# Reshaping a minibinder for a Photobacterium ATPase

Our target is an ATPase from Photobacterium.

Target sequence: MKKSFIYACLCMTPAIAYSQNEQCYSDKYHQYVEASMAWYHNLVDLSVRQNPNLQEVGDWFIQSRQHHFDLNQSAFNWYLSHDKQKLNLNLPTESWLTLSQQDIKLLAQQENELGKVAQLSFADRQAPPHAQNYQLRSQFAELLTHPEKIAPSLNAYNETIRVIEETKCL

Starting minibinder: MSKKEKKKEKALKEVEEFLSLLDKAVNDGDDDALDKIAALLNREQERGEINELVEIAKQESPRPEVKELLEKIFEQQFKN

Every structure and outcome here is computed rather than measured, so real binding may differ.

## Variant 1

We begin with four binder substitutions: Phe18 to Asn, Asp35 to Tyr, Ile37 to Leu and Asn42 to Leu. Predicted affinity falls sharply, so the starting design remains the parent, our best so far.

In the parent, Asp35 hydrogen-bonds to target Tyr40 and forms a salt bridge with target Arg65, which tyrosine cannot do. Leucine at 42 likewise cannot supply the side-chain hydrogen bond to target Asn158. Both losses probably matter, although the variant cannot be placed reliably on the target.

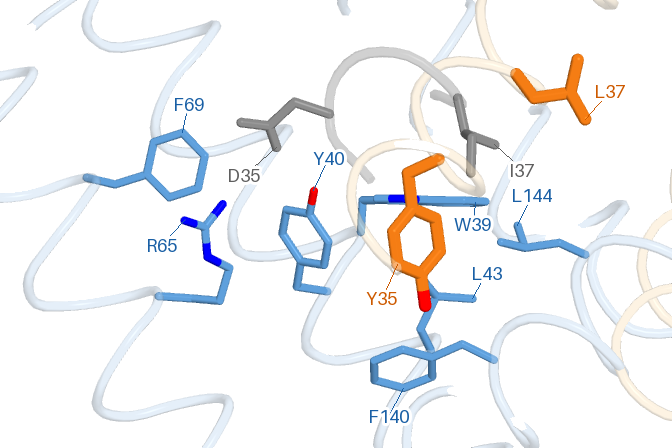
Asp35 to Tyr and Ile37 to Leu, overlaid on the parent's pose near target Tyr40, Arg65 and Leu144, with old side chains gray, new ones orange and target residues blue. These views use one predicted model apiece and draw its polar contacts as dashes; the text goes by what most predictions agree on, which may be fewer bonds.

## Variant 2

Next come Leu22 to Val, Asn27 to Phe, Asn42 to Phe and Glu75 to Arg. This variant scores below the parent.

Leu22 reaches both Ala141 and Leu144 on the target, whereas the shorter valine reaches only Ala141. Phe42 adds contact with target Arg162 but gives up the hydrogen bond to Asn158, apparently a poor exchange. Positions 27 and 75 have little or no contact either way.

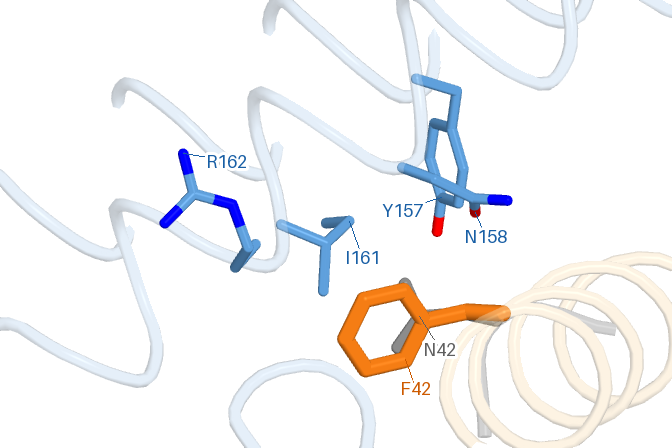
Asn42 to Phe beside target Tyr157, Asn158, Ile161 and Arg162.

## Variant 3

Now take Val26 to Leu, Leu41 to Phe and Gln45 to Ile. Together they are predicted to destabilize the complex severely.

The binder shifts, and position 26 keeps target Arg137 while losing Tyr134 and Ser138. Phe41 still rests against target Leu154. Isoleucine has no amide to replace Gln45's hydrogen bonds to target Asn155 and Asn158, which suggests that this patch prefers a polar partner.

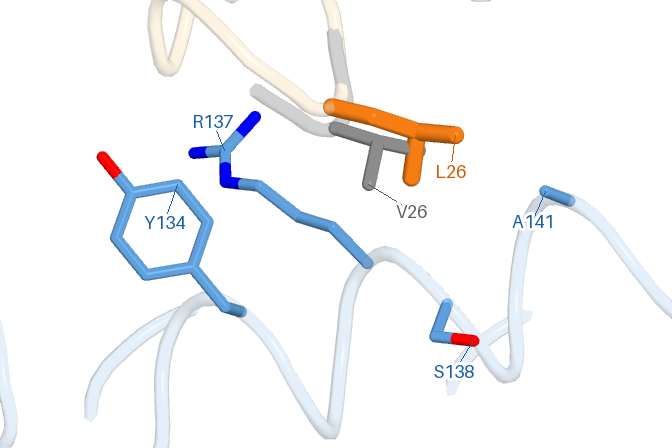
Val26 to Leu among target Tyr134, Arg137, Ser138 and Ala141.

## Variant 4

With Asn42 to Asp, Gly48 to Glu, Glu49 to Leu and Leu70 to Phe, predicted affinity falls.

Only position 42 has steady target contacts. Aspartate is about the size of asparagine but lacks its hydrogen-bond donor, and it loses both the bond to target Asn158 and the packing against Ile161. The binder also moves, and its Ala39 leaves target Glu94. Matching size alone seems insufficient.

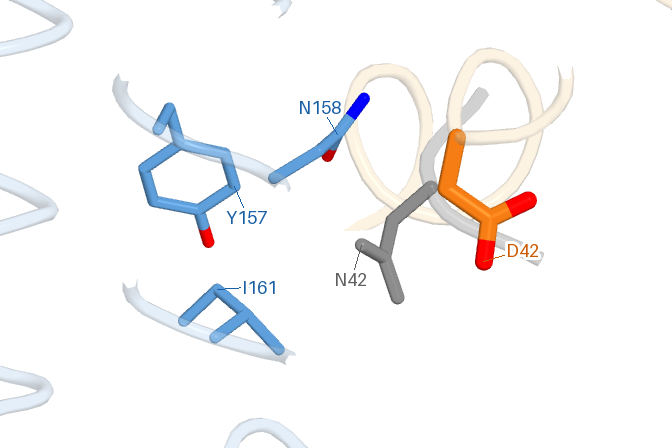
Asn42 to Asp with target Tyr157, Asn158 and Ile161.

## Variant 5

Here we have Val26 to Tyr, Gln45 to His, Glu46 to His and Phe74 to Asn. The result scores far below the parent.

No dependable complex emerges, so we reason from the old contacts. Tyrosine may be too large for Val26's place against target Tyr134, Arg137 and Ser138. Histidine at 45, although polar, may not line up with target Asn155 and Asn158.

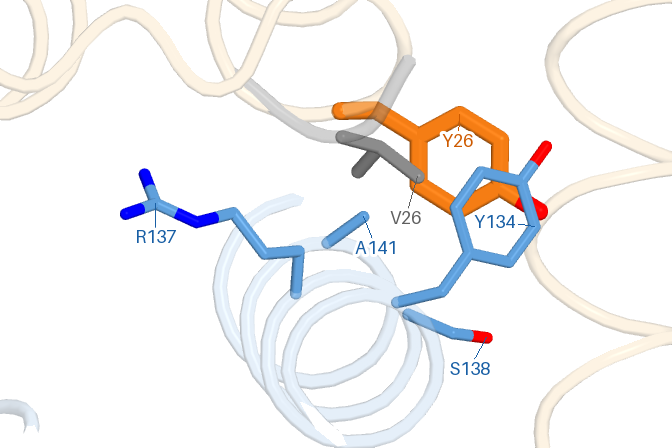
Val26 to Tyr next to target Tyr134, Arg137 and Ser138.

## Variant 6

Consider Asp30 to Glu, Leu34 to Phe and Gln76 to Ile. Predicted affinity falls a long way.

Leu34 normally nestles among three target aromatics: Tyr40, Phe61 and Phe140. Phenylalanine trades Phe61 for target Leu144, and the binder repositions, separating its Asn42 from target Ile161. Binder Asp32 gains a salt bridge to target Arg65, but that does not compensate. Since positions 30 and 76 only graze the target, a misfit at 34 is the likeliest explanation.

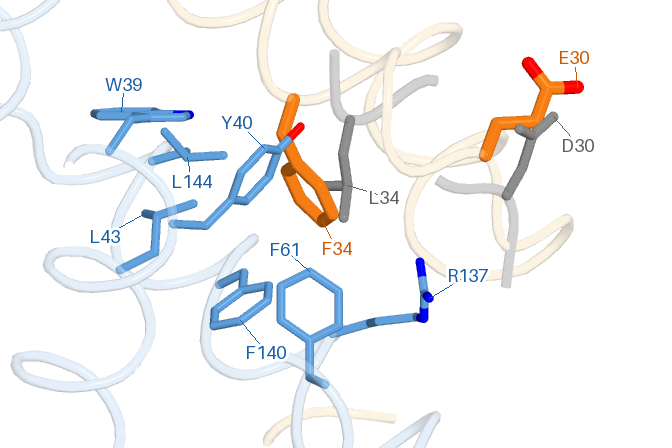
Leu34 to Phe and Asp30 to Glu near target Tyr40, Phe61, Arg137 and Phe140.

## Variant 7

Phe18 to Leu, Leu34 to Tyr and Ala38 to Thr come together, and are predicted to destabilize the complex greatly.

The binder's placement becomes uncertain, but crowding is plausible. Tyrosine brings a ring and a hydroxyl to Leu34's aromatic pocket. Ala38 sets just a methyl group against target Trp39 and Tyr157, where a branched, polar threonine may not fit.

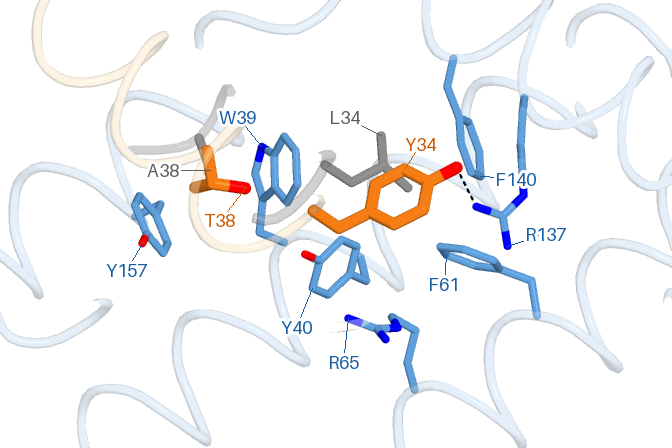
Leu34 to Tyr and Ala38 to Thr with target Trp39, Tyr40, Phe61, Phe140 and Tyr157.

## Variant 8

This variant carries Asp31 to Val, Ala39 to Tyr and Glu46 to Tyr. It scores far below the parent.

Asp31 forms salt bridges with target Arg65 and Arg137, and valine offers them neither charge nor a side-chain hydrogen bond. Tyr39 also adds bulk beside target Glu94. Without a trustworthy structure, these remain suspicions.

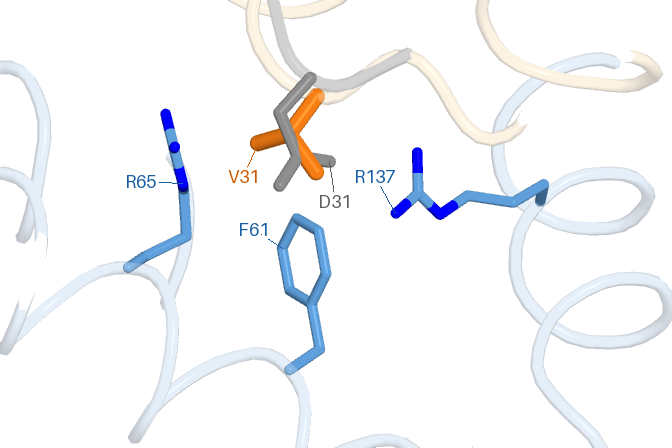
Asp31 to Val beside target Phe61, Arg65 and Arg137.

## Variant 9

Next are Asp31 to Asn, Gln45 to Asn and Ile50 to Leu. Predicted affinity rises, and all three pass into the new parent.

Asn31 gives up the salt bridges but still lies against target Arg65 and hydrogen-bonds to Arg137, so charge appears dispensable here. Asn45 keeps the bonds to target Asn155 and Asn158 while adding contact with Leu154. Leu50 reaches target Pro147, where isoleucine had no steady contact.

Nearby, binder Val54 also meets Pro147, and binder Glu46 hydrogen-bonds to target Asn158. Recruiting the binder's third helix may explain the gain, though we cannot credit any one substitution.

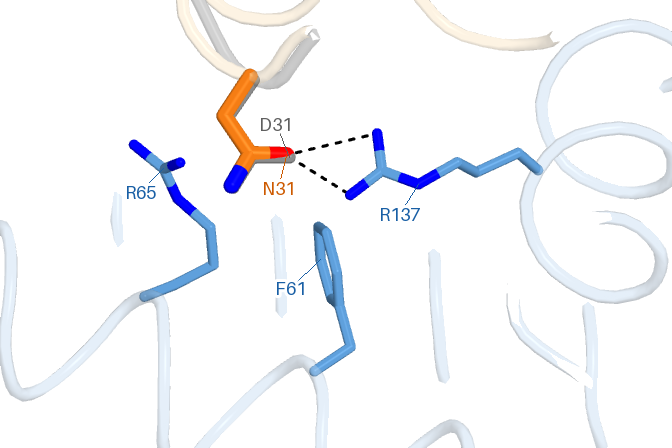
Asp31 to Asn beside target Phe61, Arg65 and Arg137.

## Variant 10

On this parent come Asn27 to Trp, Asp30 to Glu, Leu34 to Val and Asn51 to Phe. We see a steep fall in predicted affinity.

Three of these positions merely brush the target, while Leu34 occupies the aromatic pocket. Valine is shorter and less comfortable in a helix, so it may underfill that space. The modelled arrangement is too uncertain to confirm this.

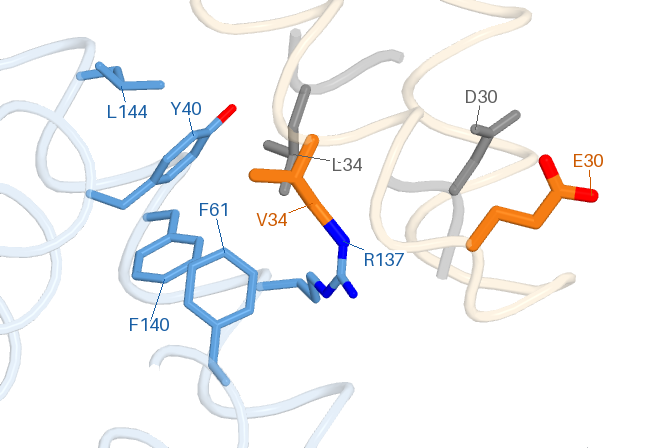
Leu34 to Val and Asp30 to Glu near target Tyr40, Phe61, Arg137 and Phe140.

## Variant 11

Now we have Ala39 to Tyr, Asn45 to Phe and Gln77 to His. The combination is predicted to destabilize the complex.

Tyr39 still touches target Glu94, and His77 gains a hydrogen bond to target Glu142 while leaving Ser138. Phe45 retains target Leu154 but loses the bonds to Asn155 and Asn158. Binder Asn42 and Glu46 lose their bonds to Asn158 too, so the damage to this network probably outweighs the new bond.

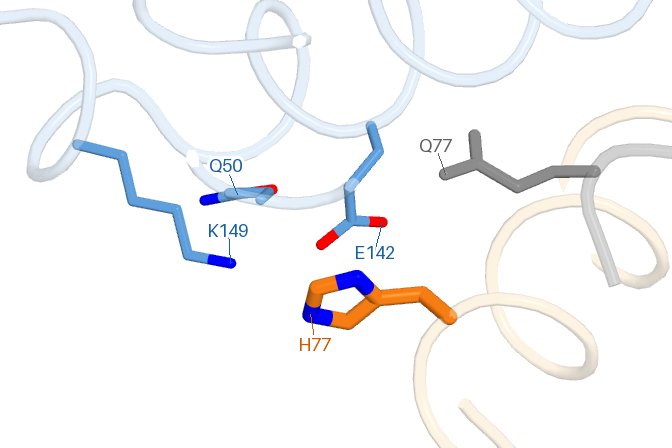
Gln77 to His near target Glu142 and Lys149, with the parent overlaid on the variant's pose.

## Variant 12

Take Leu34 to Phe, Arg43 to Lys, Asn51 to Met and Phe74 to Asn. This design scores far below the parent and has no reliable placement.

Phenylalanine may again disturb the aromatic pocket. In this parent, Phe74 also leans on target Thr145, and a small polar asparagine would probably sacrifice that packing.

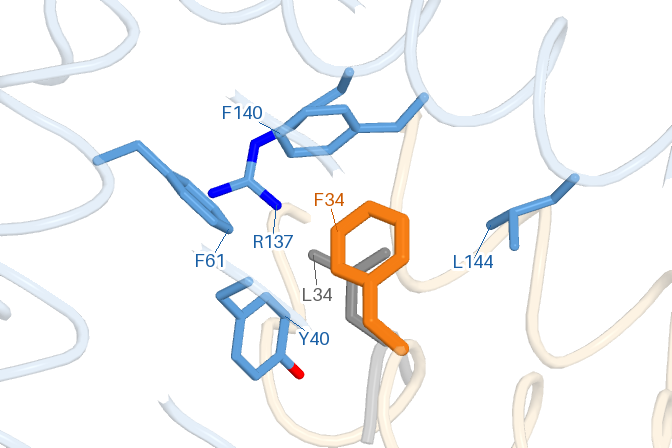
Leu34 to Phe among target Tyr40, Phe61, Phe140 and Leu144.

## Variant 13

Our substitutions are Leu22 to Val, Asp30 to Glu, Ala38 to Asp and Leu41 to Ile. They are predicted to destabilize the complex strongly.

Only the parent's contacts can guide us. Asp38 would press a charge against target Trp39 and Tyr157, at a likely cost in lost hydration. The changes at 22 and 41 could also loosen packing against target Leu144 and Leu154.

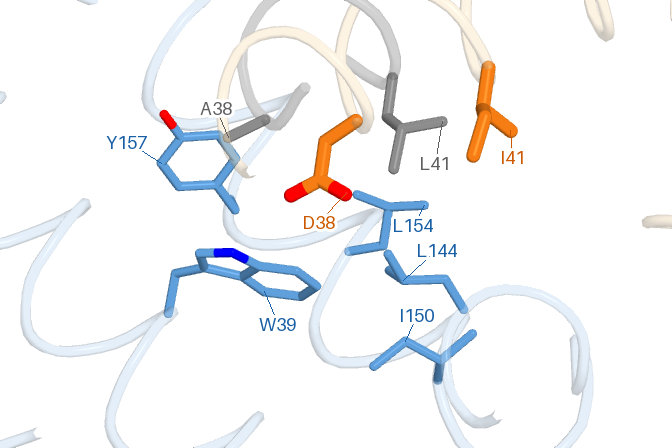
Ala38 to Asp and Leu41 to Ile with target Trp39, Leu154 and Tyr157.

## Variant 14

With Ala25 to Asp, Val26 to Gln, Asn42 to Leu and Asn80 to Tyr, predicted affinity falls heavily.

In the parent, target Arg137 hydrogen-bonds to the binder's Ala25 through the backbone and rests against Val26, so changing both may unsettle it. Leu42 also removes a hydrogen-bond partner for target Asn158. No convincing pose is available to separate these explanations.

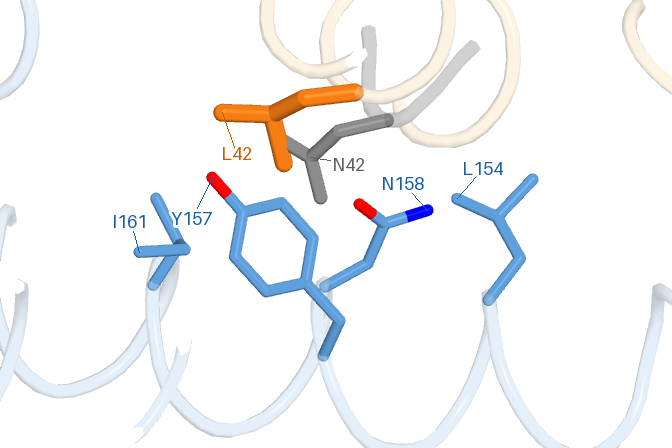
Asn42 to Leu near target Leu154, Tyr157, Asn158 and Ile161.

## Variant 15

Here are Leu22 to Val, Val26 to Asp, Gly29 to Asp and Ala39 to Lys. The variant scores far below the parent.

You might expect Asp26 to pair with target Arg137, and Lys39 with target Glu94, yet the binder finds no well-defined position. Opposite charges nearby may be no replacement for the close packing of Val26 and Ala39. Losing Gly29 could also strain the binder's loop.

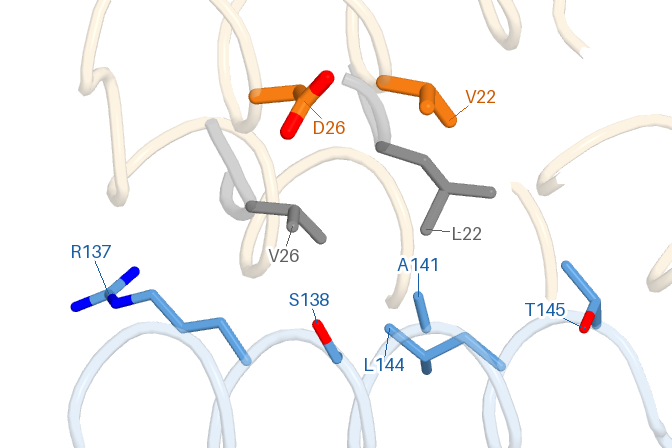
Val26 to Asp and Leu22 to Val, overlaid on the parent's pose near target Arg137, Ala141 and Leu144.

## Variant 16

We turn to Leu22 to Val, Leu34 to Phe, Asn42 to Gln and Asn45 to Tyr. A large fall in predicted affinity follows.

The first two substitutions have already appeared in poorer designs. The other two can still form hydrogen bonds, but their longer side chains may overshoot target Asn155 and Asn158. With the complex so uncertain, that is only an inference.

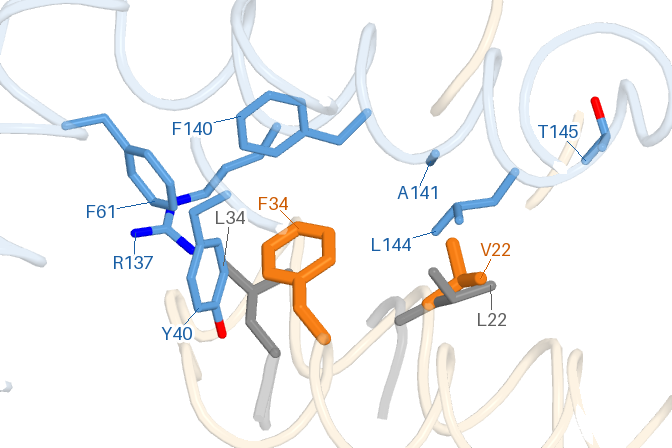
Leu34 to Phe and Leu22 to Val with target Tyr40, Phe61, Phe140, Ala141 and Leu144.

## Variant 17

Consider Glu9 to Ala, Glu16 to Ile, Asn42 to Ser and Glu44 to Ala. This variant scores above the parent and replaces it, carrying all four forward.

Ser42 lets go of target Ile161 but preserves the contact with Tyr157 and the hydrogen bond to Asn158. A small hydroxyl seems sufficient. Elsewhere, binder Arg43 gains a salt bridge to target Glu94, while binder Gln77 leaves target Ser138.

None of the three replaced glutamates has steady target contact. Removing them makes the binder less negative, which might help, so serine cannot take sole credit.

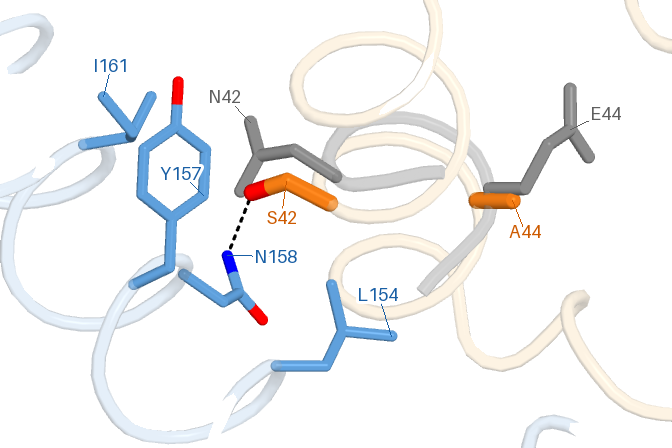
Asn42 to Ser and Glu44 to Ala with target Leu154, Tyr157, Asn158 and Ile161.

## Variant 18

Now come Val26 to Met, Ala39 to Leu and Val54 to Leu. Predicted affinity falls, and the parent stays.

Met26 adds contacts with target Ser138 and Ala141, Leu39 adds target Tyr157 and Ile161, and Leu54 keeps target Pro147. But binder Leu22, Glu46 and Phe74 lose their respective contacts with target Leu144, Arg162 and Ala141. The larger side chains seem to gain ground at their neighbors' expense.

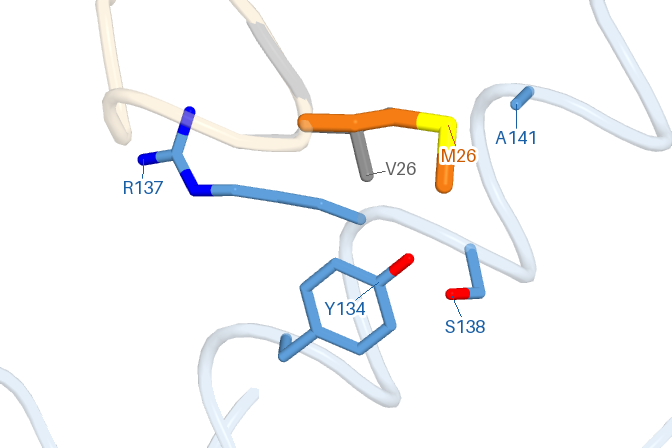
Val26 to Met among target Tyr134, Arg137, Ser138 and Ala141.

## What this target wants

Our best design is variant 17, which includes the substitutions of variant 9. Its predicted affinity is far above the starting design's, and its interface is modelled with confidence.

Final sequence: MSKKEKKKAKALKEVIEFLSLLDKAVNDGDNDALDKIAALLSRANERGELNELVEIAKQESPRPEVKELLEKIFEQQFKN

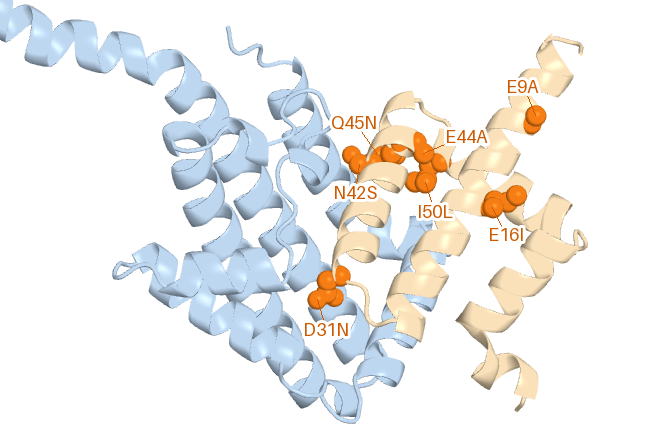
The whole final complex, with the target pale blue, the binder pale orange and side chains that differ from the start as orange spheres.

Because substitutions always come in groups, our lessons about single positions are inferences. The predictions favor a closely fitted hydrophobic center on the binder's second helix. Leu34 sits among target Tyr40, Phe61 and Phe140, and little Ala38 lies against target Trp39 and Tyr157. Around them, binder Leu22 and Ile37 cover target Leu144, binder Leu41 meets Leu154, and binder Leu50 and Val54 meet Pro147. A compact valine at 26 suits target Tyr134 and Arg137.

At either end of that center, the predictions favor short polar side chains. Binder Asn31 and Asp35 engage target Arg137, Arg65 and Tyr40, while binder Ser42 and Asn45 bond to the target's Asn155 and Asn158 patch. Binder Arg43 and Glu46 add salt bridges to target Glu94 and Arg162.

What the predictions disfavor in the binder is an aromatic ring or valine at 34, a shorter residue at 22, added bulk or charge at 26, 38 and 39, and anything at 42 or 45 that sacrifices their hydrogen bonds.